# Reading a nanobody interface, mutation by mutation

A single arginine sits among the acidic and nonpolar residues of this site on ribosomal-protein-alanine N-acetyltransferase from Insolitispirillum peregrinum. Our binder is a nanobody, numbered sequentially like the target. Every structure and binding effect here is computed, not measured.

Target: MAGNFVPMSPMTDADQTPDQTIATTAHAPLLAAIHGEAFADPWDSAAFVALLNDPTNSALLFAQDGEPVGFILCRLVLDEAEIITIATRPCCQRQGWGRRMITSMTASLRAGGAATLFLEVADDNSAAQALYEQGGFQTVGRRKGYYPPHHAGERARDALVMSLAL

Starting nanobody: EVQLVESGGGTVQPGGSLRLSCEVSGTISSSRVMGWDRQAPGKQRELVATIFSSGNTYYADSVKGRFAISRDKDKNTVYLEMNNLKPEDTAVYYCDVYYYDRRSGEILRSWGQGTQVTVSS

Computed backbone of the complex, before any changes:
């Protein structure tokens, strides 16, 4: 199950600032483990080391009651930001964490000078698209054949490019 | 303040087995993520296995089906059972823990000095 985003009704405490950590390369193995729980084709720890060593990249790691729940990793170049990856642990999905993580990262990106936040999402991932649209993202493009197919023998899937004005 | 002591490394022939253990001491939260990573000569350090407080586990593809991580809740000890060992498993194996620090509100990482595993015929 590729489940870093699942729509959920917000809890009444969803407005509270969650516990968050600015992730460094010391966290790379934990990010890889979270990514591995959430994605069928996860990235390894070395990939996260490389991403976190790039000064244009930043990641926030989130916790509830001392337990890691997920993370979001973004790139900011000049005034354009993009979500590189976002993952919510399966045990914590359907609790609004995707929206919370985007909200927290958006605040950080604004402080860093971002004017626009971009993401790509598979055109067949309607749940993630709806979540992004509820967060104010709008579709601004499409990349043909961007994602590998779900099963061997199927066609590659398109990515929708969505953006949010910050 | 957090100390990790690995043991159980050694030299073994291909196809053999080893069990690593790591005792974590010091004051840390009950909510913790424990695991093992390794570094082979000339390679980057890589994740091997993780066990979350819930008991959920994650394994690197290279060790799935051969390695098993477990934990003794009463003693703060994490284990790595390594079966069907291959020459490519030769590495220094590091125990690590991620724990919540109440003063900073952050997740911190600590790791041990490592234990050598050598697989050679």

Each variant mutates the parent sequence, the best nanobody so far, which stays unchanged unless a mutation is carried forward.

## R109K

Problem: What would you expect R109K to do to binding?

Solution: Probably strengthen it. In CDR3, lysine keeps arginine's hydrogen bond to the backbone of target Ala26 but stops touching Pro29. These contacts do not explain the gain. R109K is carried forward.

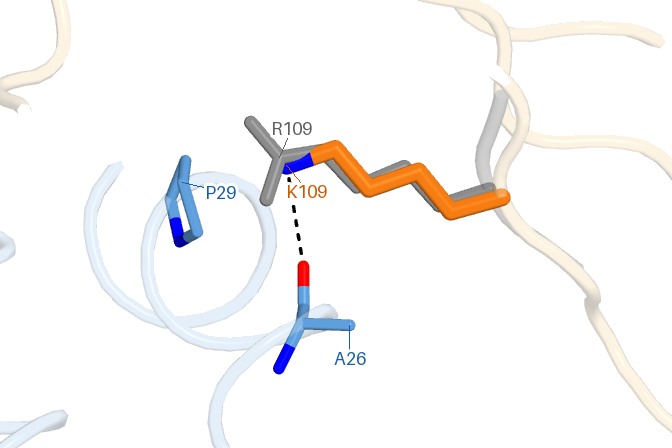
R109K beside target Ala26 and Pro29, with the old side chain gray, the new orange and target residues blue. Only one of the repeated predictions is pictured each time, with dashes for its possible hydrogen bonds; the text goes by what most predictions agree on, which may be fewer bonds.

## Y58R and Y100R

Problem: Could Y58R with Y100R tighten the hold?

Solution: No, a far looser hold is predicted, with no reliable pose. In the parent, CDR2's Tyr58 rests on target Ala33 and Gly36, while CDR3's Tyr100 meets Gly66 and hydrogen-bonds to Asp19. Flexible, charged arginines may replace these rings poorly.

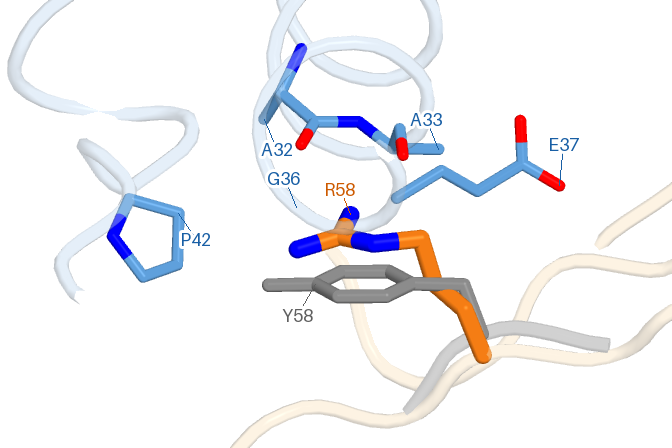
Y58R overlaid on the parent pose, near target Ala33 and Gly36.

## S54D and Y100W

Problem: Imagine the parent with S54D and Y100W. How would affinity compare?

Solution: Predicted affinity is higher. CDR2's Ser54 only grazes target Arg89, whereas aspartate forms a salt bridge with it. Tryptophan keeps the contact with target Gly66 but loses Asp19. The charge pairing plausibly helps, and both mutations are carried forward.

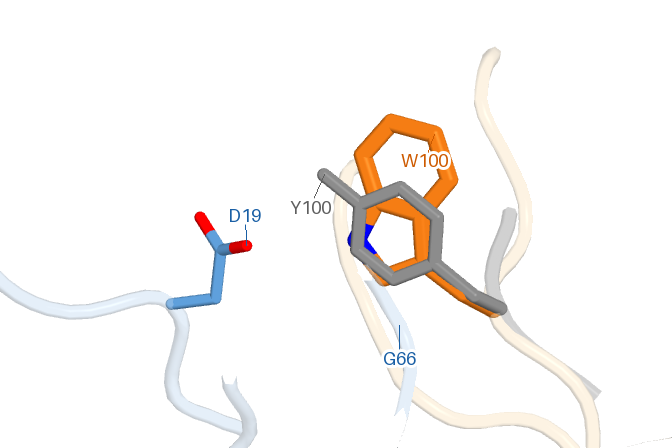
Y100W beside target Asp19 and Gly66.

## Y58F and E106Y

Problem: What should Y58F with E106Y do to binding?

Solution: Probably little. Phenylalanine covers target Ala33 and Gly36 as tyrosine does, suggesting the hydroxyl is dispensable. In CDR3, tyrosine takes over glutamate's contact with target Thr21. Neither mutation is kept.

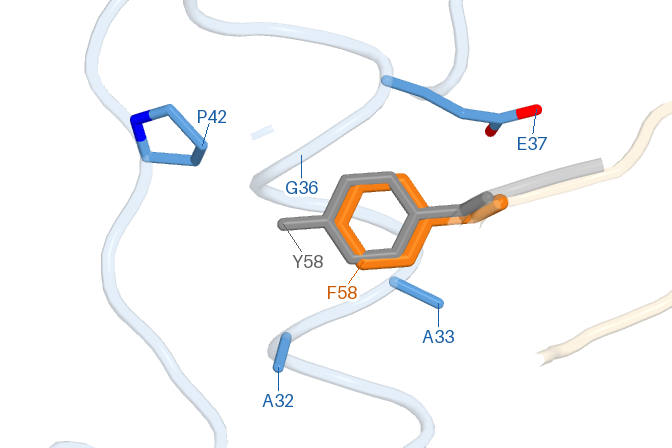
Y58F beside target Ala33 and Gly36.

## F52M and K109R

Problem: Could F52M with K109R give a firmer grip?

Solution: No, the modelled grip is much weaker. CDR2's Phe52 contacts target Ala33, Ile34, Glu37 and Arg89; methionine gains Leu30 but loses Ile34 and Glu37. A broad ring may fit this helix better, though undoing R109K probably costs something too.

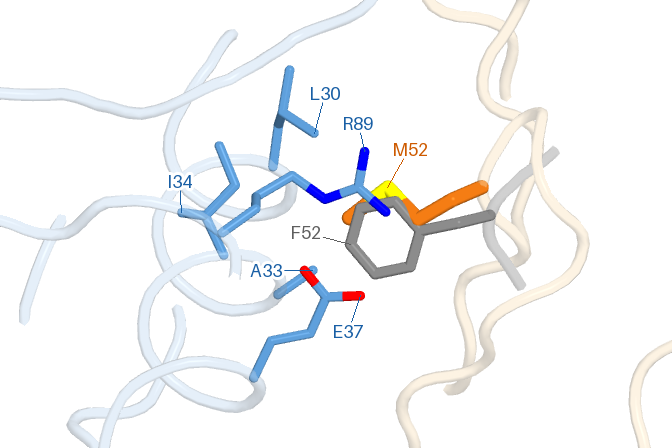
F52M among target Leu30, Ala33, Ile34, Glu37 and Arg89.

## T50N and N56D

Problem: Picture T50N and N56D together. How would affinity compare?

Solution: Computed affinity is far lower, and the pose becomes uncertain. In CDR2, Thr50 leans on target Ala33, and Asn56 brushes Glu37 and Arg89. Asparagine may be too polar for the alanine, or aspartate may repel the glutamate.

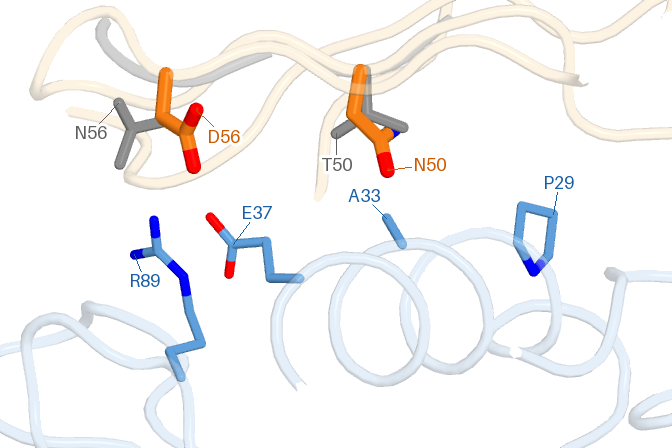
T50N and N56D overlaid on the parent pose, near target Ala33, Glu37 and Arg89.

## V33I and E106W

Problem: What do you expect from V33I with E106W?

Solution: Probably much weaker binding. In CDR1, isoleucine adds target Leu30 to valine's Pro68 contact. Tryptophan still touches target Thr21, but the binder's Ile107 loses its backbone hydrogen bond there. Extra bulk at either position may displace CDR3.

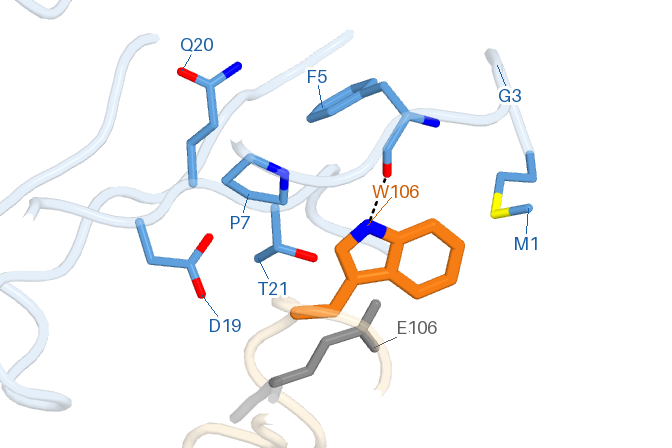
E106W near target Asp19, Gln20 and Thr21.

## R32T and Y98R

Problem: Could R32T with Y98R tighten the hold?

Solution: No, the predicted hold is far looser, without a dependable pose. CDR1's Arg32 scarcely reaches target Glu67. CDR3's Tyr98 lies against target His27 and Leu30 and hydrogen-bonds to the latter's backbone, making it the likelier loss.

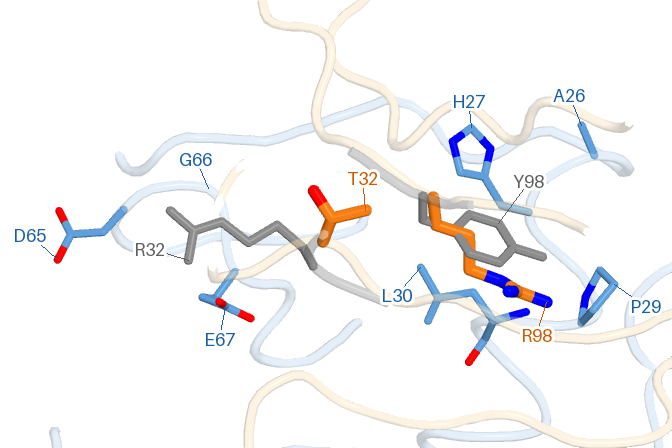
R32T and Y98R overlaid on the parent pose, near target His27, Leu30 and Glu67.

## D54A

Problem: Imagine changing only D54A. How would affinity compare?

Solution: Predicted affinity is lower. Alanine cannot form the salt bridge to target Arg89. The binder's Ser53 also loses its hydrogen bond to target Glu67, and Tyr98 its contact with target His27. The aspartate apparently steadies more than its own contact.

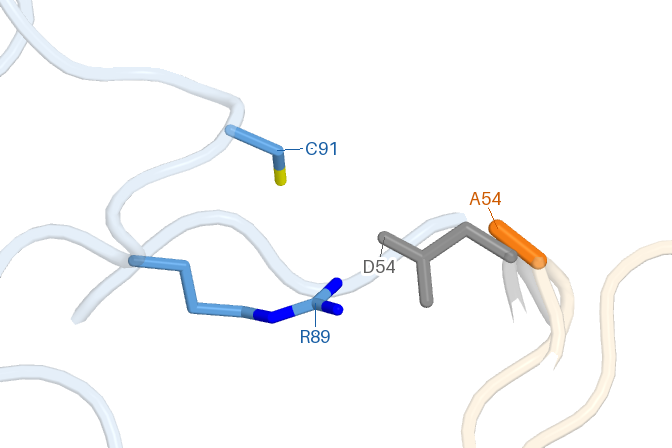
D54A near target Arg89 and Cys91.

## F52V and Y58Q

Problem: What would F52V with Y58Q do to binding?

Solution: Probably weaken it greatly; no trustworthy pose emerges. Both CDR2 rings cover the target helix around Ala33. Short valine and polar glutamine presumably cannot reproduce that surface, though their effects are inseparable here.

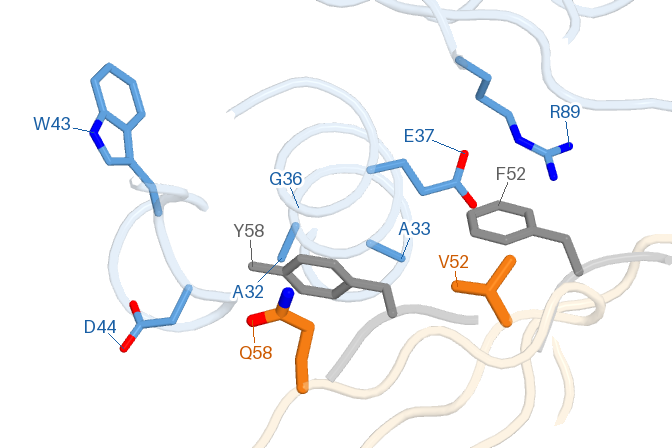
F52V and Y58Q near target Ala33, Gly36, Glu37 and Arg89.

## Y98F and K109E

Problem: Could Y98F with K109E improve the grip?

Solution: No, the computed grip is looser. Phenylalanine keeps target His27 and Leu30 and adds Pro29, but cannot hydrogen-bond to Leu30. Glutamate still touches target Ala26 but cannot donate lysine's hydrogen bond. Either missing bond could matter.

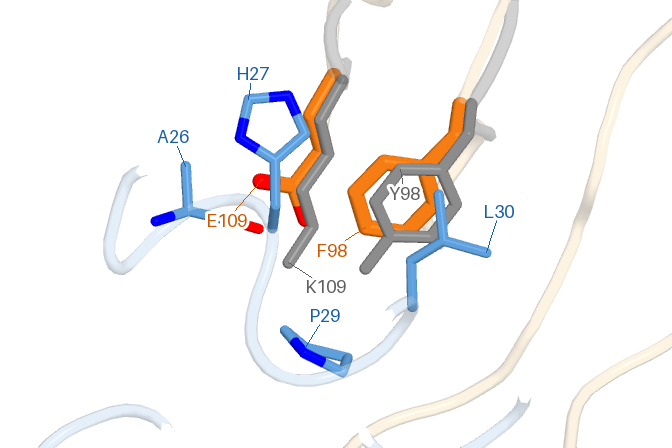
Y98F and K109E beside target Ala26, His27, Pro29 and Leu30.

## Y58F and Y98S

Problem: Suppose we make Y58F and Y98S. How would affinity compare?

Solution: Modelled affinity is far lower, with the pose unresolved. Y58F appears tolerated alongside E106Y, so suspicion falls on serine, probably too small to cover target His27 and Leu30.

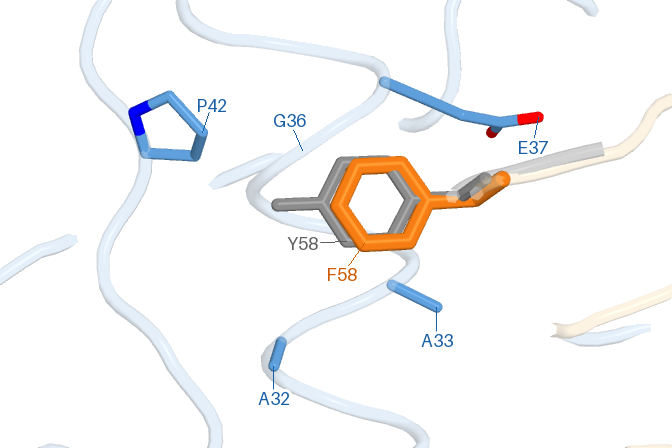
Y58F near target Ala33 and Gly36.

## F52E and S53N

Problem: What do you expect from F52E with S53N?

Solution: Probably far weaker binding, with no convincing pose. Glutamate replaces a ring that contacts target Ala33, Ile34 and Glu37, and may repel that acid. Asparagine could also disturb binder Ser53's hydrogen bond to target Glu67.

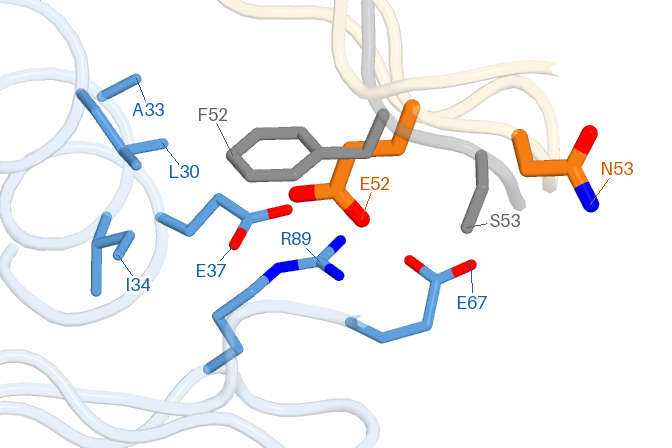
F52E and S53N overlaid on the parent pose, near target Ile34, Glu37 and Glu67.

## V33A

Problem: Could V33A tighten the hold?

Solution: No, a looser hold is predicted. Alanine still touches target Pro68, but binder Trp100 leaves target Gly66, and binder Ile107 loses its backbone hydrogen bond to target Thr21. That bond also disappears in the V33I variant, so valine's size may help position CDR3.

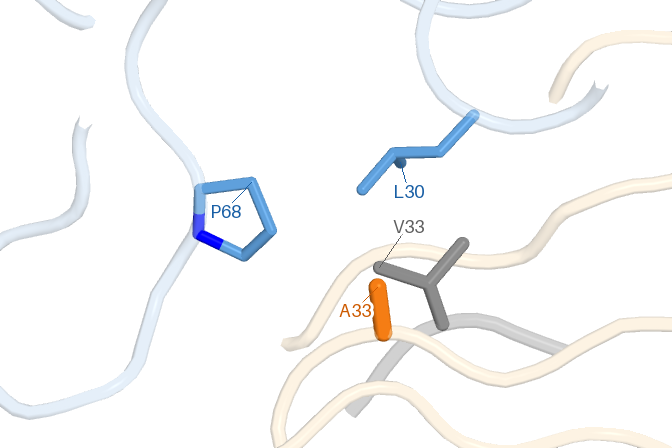
V33A near target Leu30 and Pro68.

## Y98F and I107S

Problem: Imagine Y98F combined with I107S. How would affinity compare?

Solution: Computed affinity is much lower. Serine gives up isoleucine's packing against target Leu61, Ala63 and Pro68, and its backbone bond to Thr21. Binder Trp100 picks up the leucine and alanine, evidently without compensating. Binder residues 98 and 109 also lose their hydrogen bonds, so the cause may be shared.

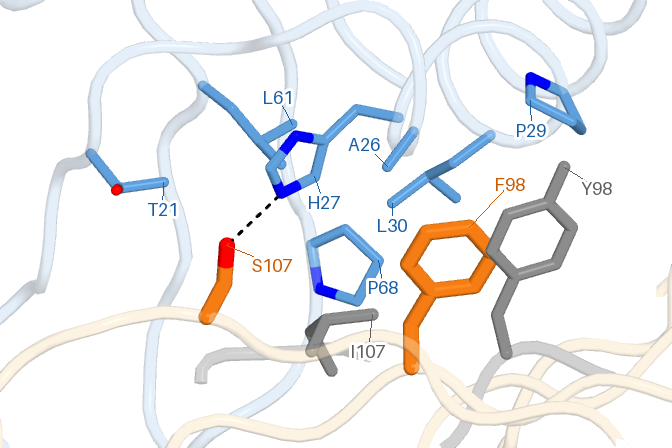
I107S and Y98F near target Thr21, His27, Leu30, Leu61 and Pro68.

## I107N

Problem: What should I107N do to binding?

Solution: Probably weaken it severely, leaving no reliable pose. Asparagine is near isoleucine in size, but its polar amide likely suits the greasy patch of target Leu61, Ala63 and Pro68 poorly.

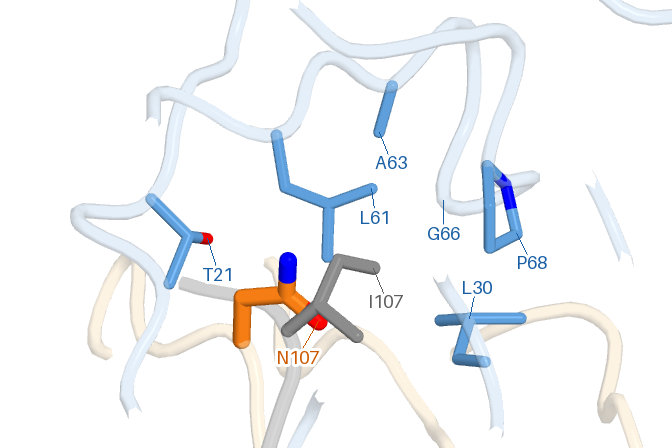
I107N overlaid on the parent pose, near target Leu61, Ala63 and Pro68.

## S29G and R32N

Problem: Could S29G with R32N give a firmer hold?

Solution: Yes, a firmer hold is predicted. In CDR1, position 29 makes no lasting contact either way, and asparagine, like arginine, only skims target Glu67. Binder Trp100 gains target Ala63, perhaps through a loop adjustment, but the contacts explain little. Both mutations are carried forward.

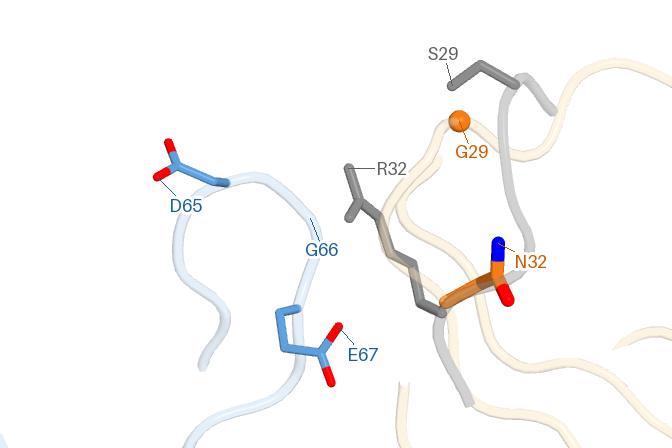
S29G and R32N near target Asp65, Gly66 and Glu67.

## Y98R

Problem: Imagine Y98R alone. How would affinity compare?

Solution: Predicted affinity is far lower, with no settled pose. This time the mutation is isolated: charged arginine seems unable to replace the ring against target His27 and Leu30.

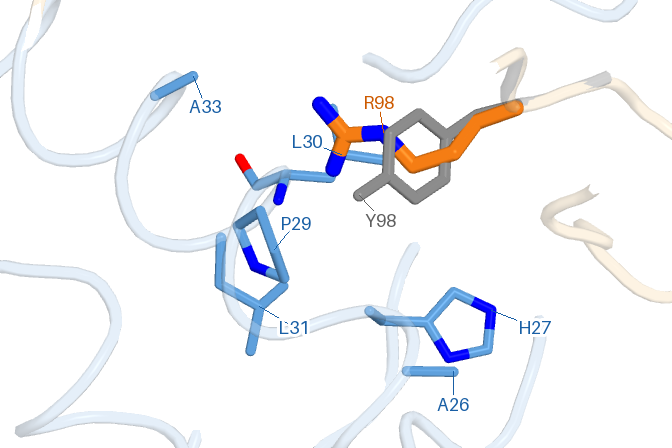
Y98R overlaid on the parent pose, near target His27 and Leu30.

## What this target wants

The best design carries S29G, R32N, S54D, Y100W and R109K. Its interface is confidently modelled, and it is predicted to bind far better than the start.

Final nanobody: EVQLVESGGGTVQPGGSLRLSCEVSGTIGSSNVMGWDRQAPGKQRELVATIFSDGNTYYADSVKGRFAISRDKDKNTVYLEMNNLKPEDTAVYYCDVYYWDRRSGEILKSWGQGTQVTVSS

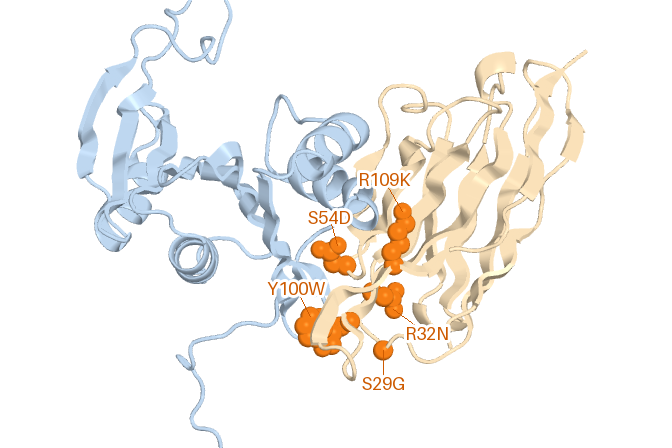
The final complex, target pale blue and binder pale orange, with mutated side chains as orange spheres.

The predictions favor hydrophobic Ile107 on target Leu61, Ala63 and Pro68, with its backbone bonded to Thr21 and His27. They favor aromatic rings on the target helix: binder Tyr98 against His27 and Leu30, Phe52 against Ala33 and Ile34, and tyrosine or phenylalanine at 58 over Gly36. Binder Val33 suits target Pro68, with Trp100 nearby on Ala63 and Gly66.

Around that core, they favor binder Asp54 pairing with target Arg89, Ser53 bonding to Glu67, and Lys109 bonding to the Ala26 backbone. They disfavor a polar residue at binder position 107, arginine at 98, and alanine at 33 or 54. Paired mutations also caution against giving up the rings at 52 and 58.